# Design review: a nanobody against an EAL domain-containing protein

The target was an EAL domain-containing protein from Pseudomonadota.

Target sequence: MSMAFQPIVDNAKHQIYAYEALVRGPKEEPAGFILNQINDRNRYFFDQAARVTAIRLAAELGLSSSDCQTMLSINFMPNAIYNPKTCIRATIEAAKLYHFDLNRLIFEVAEAEKIVDRNHLMNIIDVYRYHGFTIAL

Starting nanobody, numbered sequentially along the chain: QVQLVESGGGLVQAGGSLRLSCAASGSTDSIFMMGWYRQAPGKQRELVAAILWNGDTLYADSVKGRFTLSRDNAKNTVYLQMNSLKPEDTAVYYCNVIGEDDYWGQGTQVTVSS

Modelled complex:
């Protein structure tokens, strides 16, 4: 698994506001190469792996620098999450190891996700915001 | 449920080496991440090294180049090879496994004398 980083530009300020992490295969294959391997038994684990990989690779590219204010946007699948507190543990550890400020992370609900349980989604949002993460819907 | 068995701690002189092991059993199909944390007296527990289900490894900066984490998938066992040990590496080392839930070992004392 690897990542491609796509800039998100603030047109009013002519500045890069964030980079979106887009999943790729280990040899930079398109997202479909990875997504075709996802099933109900491994969906949770692929969601978690994408987060950690995005943070690690962004840090290797220099995005974790304390001088950098650019956000990192990570797509996630709310329907794959059983316990939000356990779920974000690996994300928090990766951020600590690479000195990535938690308040610079945006978690974006994947566009294809059909939200089945709105109360569960609100609980996920509350837990993530408590830990300093931003949620984008 | 996941059960963890840790081994390999002890007393060693500075510059020495130790190898920790942690074997996971039970409902191991859901294991996402395995690794080691450590806690020195009066300090917060900190991640030392972790290995993901795909084999990717994470290391704390303080141990990079000195510690190596490896996994035997057939045994669901992780090994932490600790080389060039320093007195500041003295701590209780805990195996941690993350799957659908969070599992911790009992802790293994590592003491590095100068």
């Amino acid at each position: 698994m690897s990542m491609a980083f796509q800039p998100i530009v603030d047109n009013a300020k002519h500045q890069i506001y964030a980079y979106e992490a887009l999943v790729r295969g280990p040899k930079e294959e398109p997202a479909g190469f990875i997504l075709n391997q996802i099933n109900d038994r491994n969906r949770y684990f692929f969601d978690q792996a994408a987060r950690v990989t995005a943070i690690r690779l962004a840090a290797e590219l220099g995005l974790s620098s304390s001088d950098c204010q650019t956000m990192l946007s990570i797509n996630f699948m709310p329907n794959a999450i059983y316990n939000p507190k356990t779920c974000i543990r690996a994300t928090i550890e990766a951020a600590k190891l690479y000195h990535f400020d938690l308040n610079r992370l945006i978690f974006e609900v994947a566009e294809a996700e059909k939200i089945v349980d709105r109360n569960h989604l609100m609980n996920i949002i509350d837990v993530y915001r408590y830990h300093g993460f931003t949620i984008a819907l | 449920q996941v059960q963890l068995v840790e081994s390999g701690g002890g007393l060693v002189q500075a510059g020495g080496s130790l190898r920790l092991s942690c074997a996971a059993s039970g409902s191991t199909d859901s294991i996402f991440m395995m690794g080691w944390y450590r806690q020195a007296p009066g300090k917060q527990r900190e991640l030392v090294a972790a290995i993901l289900w795909n084999g990717d490894t994470l290391y704390a900066d303080s141990v990079k180049g000195r510690f190596t984490l490896s996994r035997d998938n057939a045994k669901n066992t992780v090994y932490l090879q600790m080389n060039s040990l320093k007195p500041e590496d003295t701590a209780v080392y805990y195996c941690n496994v993350i799957g659908e839930d969070d599992y911790w070992g009992q802790g293994t004392q590592v003491t590095v004398s100068s």

Every structure and binding outcome described here was computed, not measured.

## The acidic residues of CDR2 and CDR3

In step 1, the variant carrying D56->E in CDR2 and D102->N in CDR3 was predicted to perform far worse than the starting design, which remained the running best. Binder D56 had formed a salt bridge with target R56, and binder D102 with target R89. The variant could not be placed reliably on the target. Lengthening one acid or neutralizing the other may have disrupted these pairings, but their effects could not be separated.

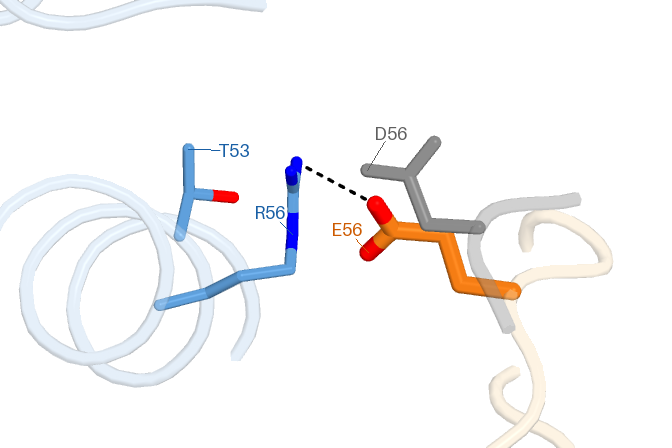
D56->E beside target T53 and R56, with the old side chain in gray, the new one in orange and target residues in blue. Only one of the repeated predictions is pictured each time, with dashes for its possible hydrogen bonds; the discussion ignores those that don't recur across predictions.

## CDR1 and CDR3 near target A90 and Y44

Step 2, M33->W in CDR1, was beneficial for predicted binding and became the running best. The methionine had only grazed target A90, whereas the tryptophan lay against both A90 and E93, suggesting that its broad ring covered this helical surface better. Nearby, binder F32 and W53 left target A49 and met target Y44 and N42, respectively.

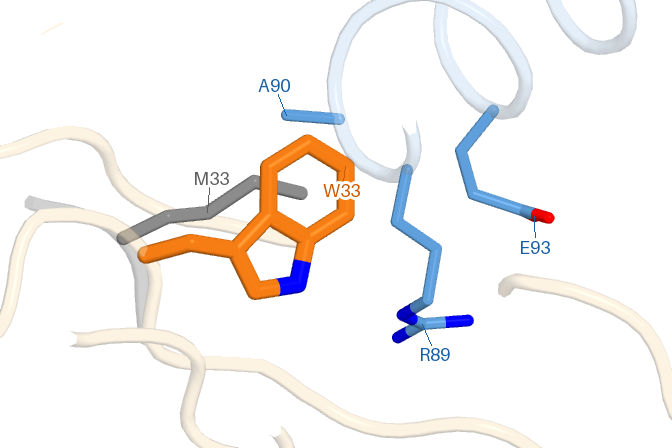
M33->W with target R89, A90 and E93.

Step 3 combined Y59->F in CDR2 with G99->R in CDR3. Relative to the running best, modelled affinity was lowered, and neither was kept. Binder position 59 skimmed target L97 with either ring. Binder G99 had made a backbone hydrogen bond to target Y44, which arginine exchanged for marginal contact with target Y44 and T86. That loss was a plausible cause, though this step did not isolate it.

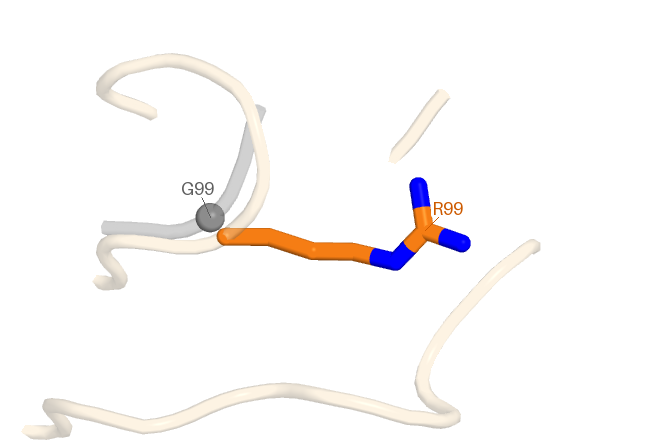
G99->R, with no target residue near enough to be drawn.

## CDR2 and the contacts with target arginines

In step 4, L52->V in CDR2 together with D102->E in CDR3 appeared to boost computed binding, and both were carried forward. The smaller side chain at binder position 52 rested on target A49 instead of target V52, and binder N54 also reached A49. Binder E102 preserved the packing and salt bridge with target R89, although binder Y37 and N96 lost their hydrogen bonds to that arginine. The gain could have come from a closer CDR2 fit, the longer acid's reach, or both.

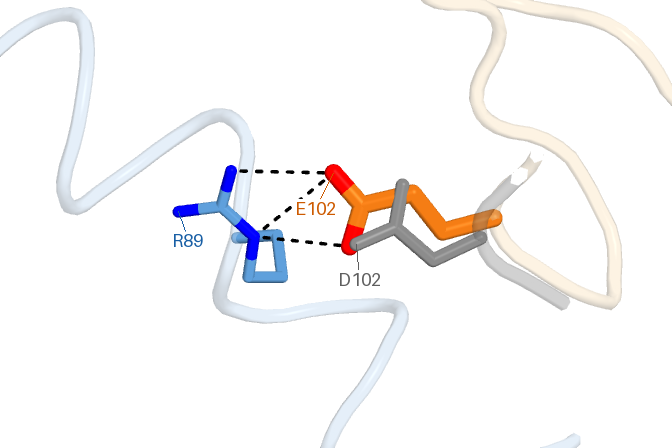
D102->E next to target R89.

In step 5, the CDR2 mutations W53->F and N54->L raised predicted binding and gave a new running best. The tryptophan had spanned target N42, F45 and F46, while phenylalanine retained only F45. Leucine shifted the contact at binder position 54 from target A49 to F45 as well. Binder D56 also settled against target R56, and binder L47 left target L97. Gathering nonpolar side chains around the target F45 ring may have outweighed the lost contacts.

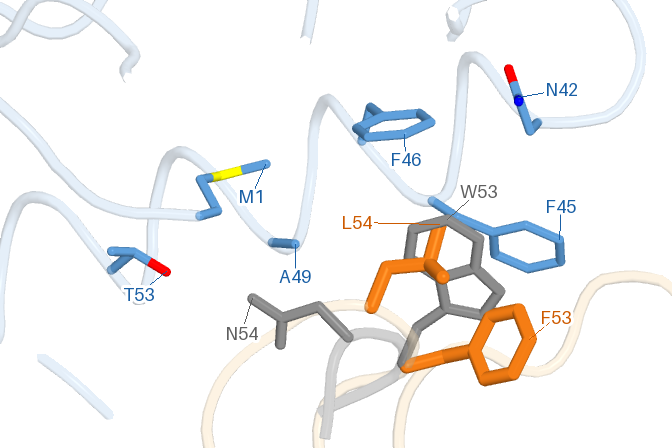
W53->F and N54->L among target residues including N42, F45, F46 and A49.

Introducing D56->V in step 6 was predicted to lower binding sharply, so the aspartate stayed. It had both packed against target R56 and paired with its charge, whereas valine merely brushed target A49, V52 and T53. Other contacts rearranged too, including loss of the bond from binder G99 to target Y44. Removing the arginine's charge partner was the likeliest explanation.

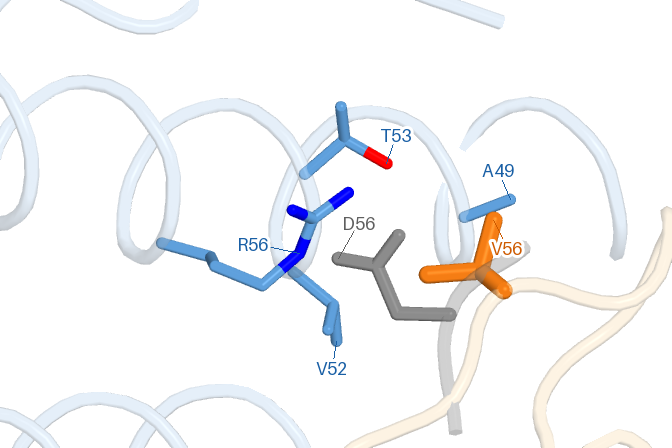
D56->V with target A49, V52, T53 and R56.

## The CDR3 backbone beside target Y44

In step 7, the G99->A variant performed worse than the running best in the predictions and was dropped. As with arginine, the backbone hydrogen bond to target Y44 gave way to faint contact with target Y44 and T86. New contacts from binder I98 to target R89 and binder E100 to target T86 did not compensate. Since even a methyl group cost the bond, the loop probably depended on glycine's small size or backbone freedom.

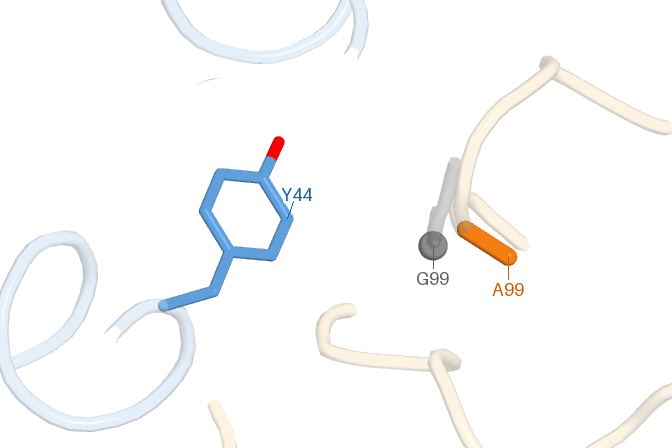
G99->A beside target Y44.

## The patch around target L97 and the charge at R89

Step 8 paired V52->L with L58->I in CDR2, which was very harmful to modelled binding, and both were discarded. Binder L58 had bridged target V52, L97 and Y98, but isoleucine, which branches nearer the backbone, held only L97 and Y98. Leucine at binder position 52 kept target V52 but lost A49. Packing of binder L54 on target F45 and binder D56 on target R56 also disappeared, suggesting that the pair had unsettled the wider loop.

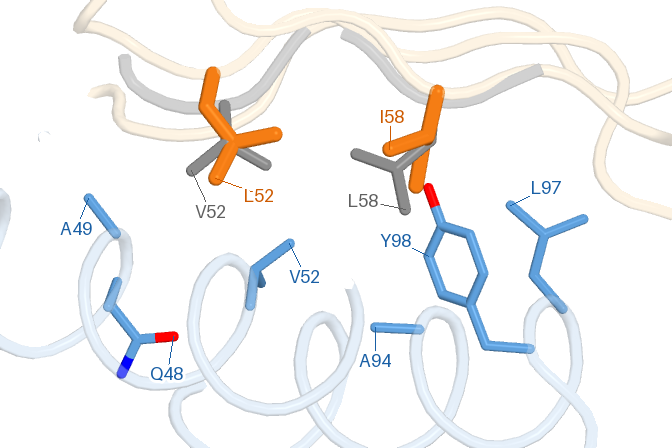
V52->L and L58->I among target residues including A49, V52, L97 and Y98.

Step 9 brought L58->Y in CDR2 and E102->K in CDR3. Expected affinity fell far below that of the running best, which stood. No dependable bound arrangement emerged, leaving no new contacts to inspect. Lysine put a positive charge where glutamate had paired with target R89, and tyrosine may have been too bulky for the leucine's place among target V52, L97 and Y98. Either could have been responsible.

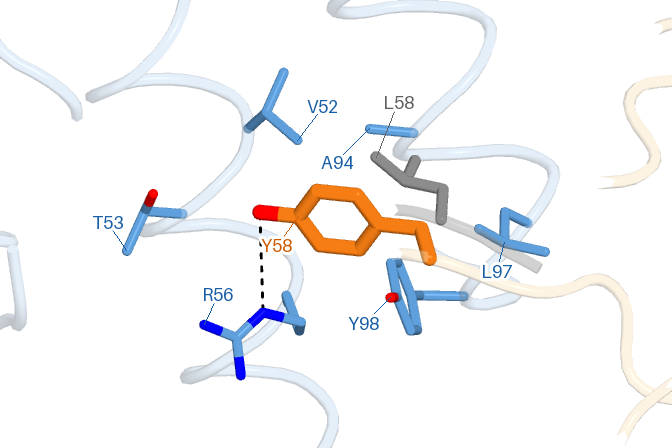
L58->Y with target residues including V52, R56, L97 and Y98.

## CDR1 and CDR3 along target Y82 to A90

In step 10, S30->V in CDR1 with E102->N in CDR3 appeared to compromise predicted binding severely, and neither was retained. Valine packed against target Y82, which serine had scarcely reached. Asparagine, however, gave up the glutamate's salt bridge and packing with target R89, remaining only loosely near target T86 and R89. The lost charge pair seemed the more likely cause, although valine was never tested alone.

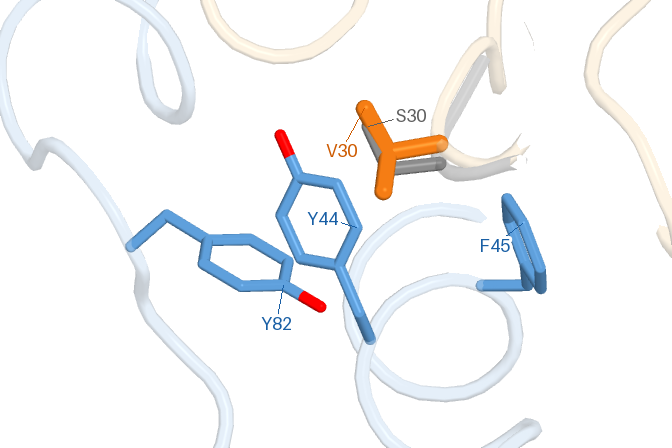
S30->V with target Y44, F45 and Y82.

In step 11, the CDR3 mutations I98->W and E102->D lowered computed binding and were set aside. Tryptophan pressed against target R89 and A90, where isoleucine had made little contact. The shorter acid kept the salt bridge to target R89 but lost its packing. Among other shifts, binder F32 left target Y44 and binder L54 left target F45, so the added bulk may have displaced useful contacts elsewhere.

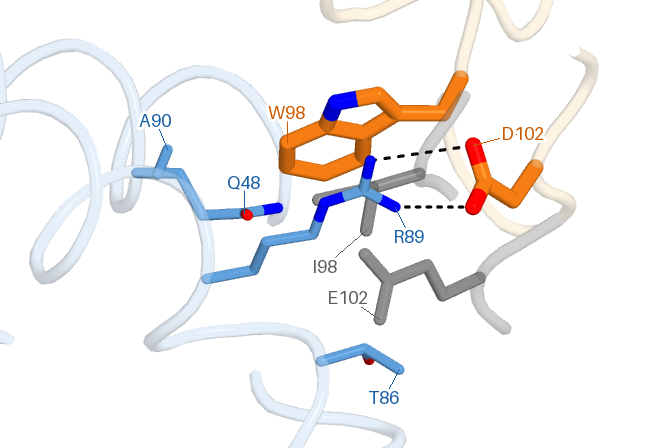
I98->W and E102->D with target Q48, T86, R89 and A90.

## The side chains around target F45

Introducing F53->Y in step 12 was predicted to leave binding about the same, and the running best kept phenylalanine. Both rings lay against target F45, and the hydroxyl added no evident interaction. The aromatic ring therefore seemed to supply what this CDR2 position contributed.

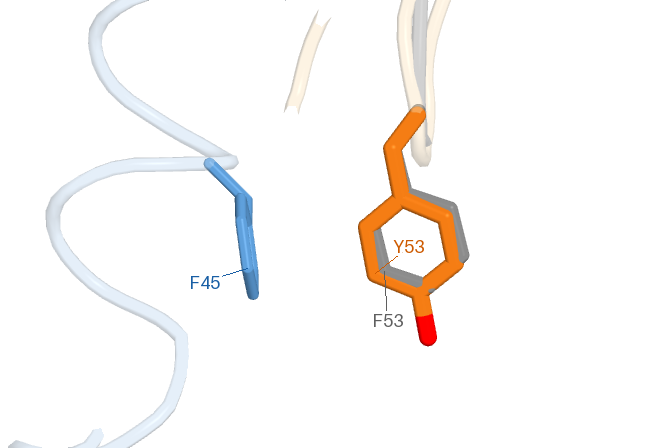
F53->Y beside target F45.

In step 13, the L54->N variant was modelled to perform worse than the running best, so leucine stayed. Asparagine lost the packing on target F45 and only skirted target M1, A49 and T53. Binder D56 gained a hydrogen bond to target T53 but stopped packing on target R56, and binder V52 parted from target V52. This reversal isolated part of step 5 and supported a nonpolar side chain at position 54.

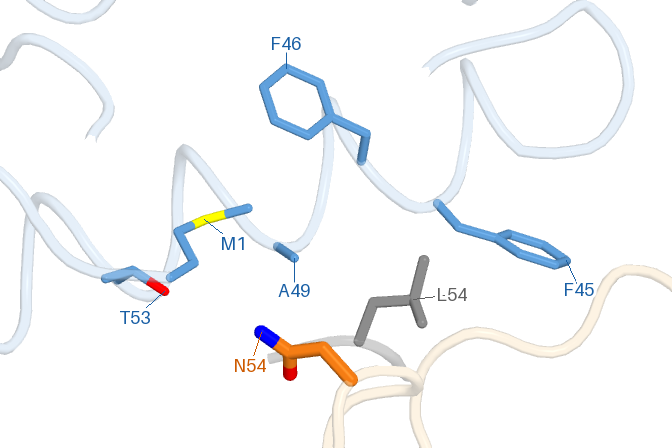
L54->N with target M1, F45, F46, A49 and T53.

Step 14, F32->Y in CDR1 with L58->V in CDR2, was harmful to predicted binding and was not carried forward. Tyrosine preserved the ring's contacts with target Y44, F45, Q48 and A90 and added a hydrogen bond to the backbone of target T86. Valine, like isoleucine earlier, held target L97 and Y98 but fell short of target V52. Its shorter reach may have explained the decline, though a cost of burying the tyrosine hydroxyl could not be excluded.

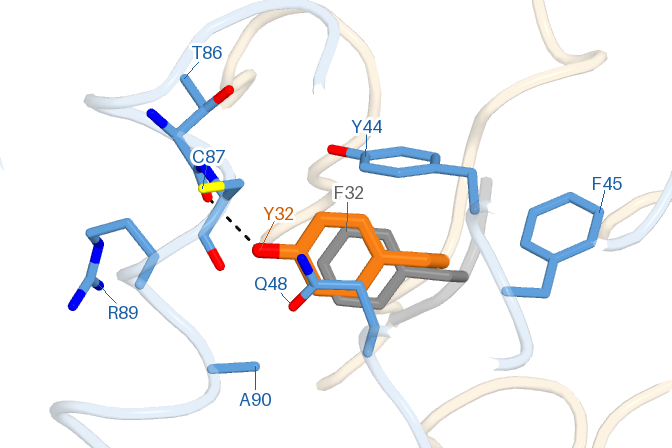
F32->Y among target residues including Y44, F45, Q48, T86 and A90.

## CDR3 facing target R89

Step 15 made the mutation I98->E. Predicted affinity dropped steeply, leaving the running best unchanged. Isoleucine had sat lightly against target T86, R89 and A90. Glutamate gained packing and a salt bridge with target R89, while binder L54 lost target F45. These contacts did not readily explain so large a fall. One possibility was that stripping water from another acid near binder E100 and E102 cost more than the bridge returned.

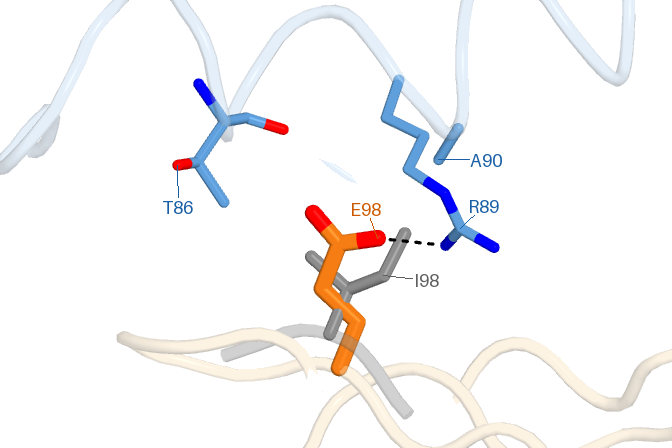
I98->E with target T86, R89 and A90.

## The whole interface

The best design overall came from step 5. It carried M33->W, L52->V, W53->F, N54->L and D102->E, and was predicted to bind far better than the start, with a confidently modelled interface.

Final sequence: QVQLVESGGGLVQAGGSLRLSCAASGSTDSIFWMGWYRQAPGKQRELVAAIVFLGDTLYADSVKGRFTLSRDNAKNTVYLQMNSLKPEDTAVYYCNVIGEDEYWGQGTQVTVSS

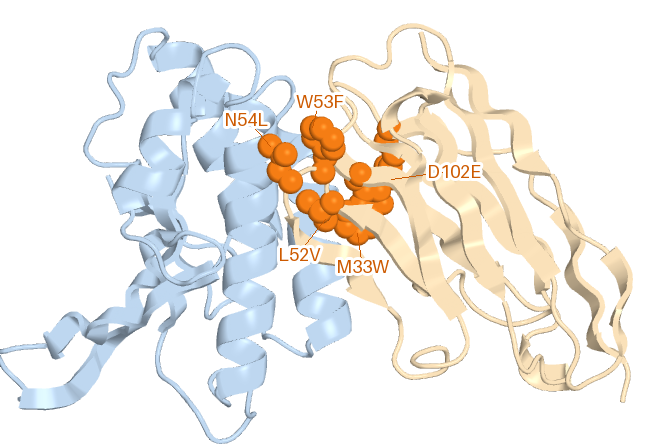
The final complex, with the target in pale blue, the binder in pale orange and side chains that differ from the start as orange spheres.

The predictions favored a binder that combined nonpolar packing with acidic partners for the target's arginines: aspartate at binder position 56 for target R56, and an acid at 102, glutamate in the best design, for target R89. In CDR1 they favored aromatic rings, with F32 against target Y44, F45, Q48 and A90, and W33 over target A90 and E93. In CDR2, target F45 was best served by phenylalanine or tyrosine at 53 and leucine at 54. Valine at 52 and leucine at 58 covered the patch formed by target A49, V52, L97 and Y98, although these choices, like those at 32 and 102, rested on paired mutations. Glycine at 99 preserved the backbone bond to target Y44.

The predictions disfavored designs that removed the negative charge at binder position 56 or 102, added a side chain at 99, returned 54 to asparagine, replaced leucine at 58, or put an acid or a bulky ring at 98. A new hydrogen bond or salt bridge was not enough to improve predicted binding in variants that surrendered established contacts to make it.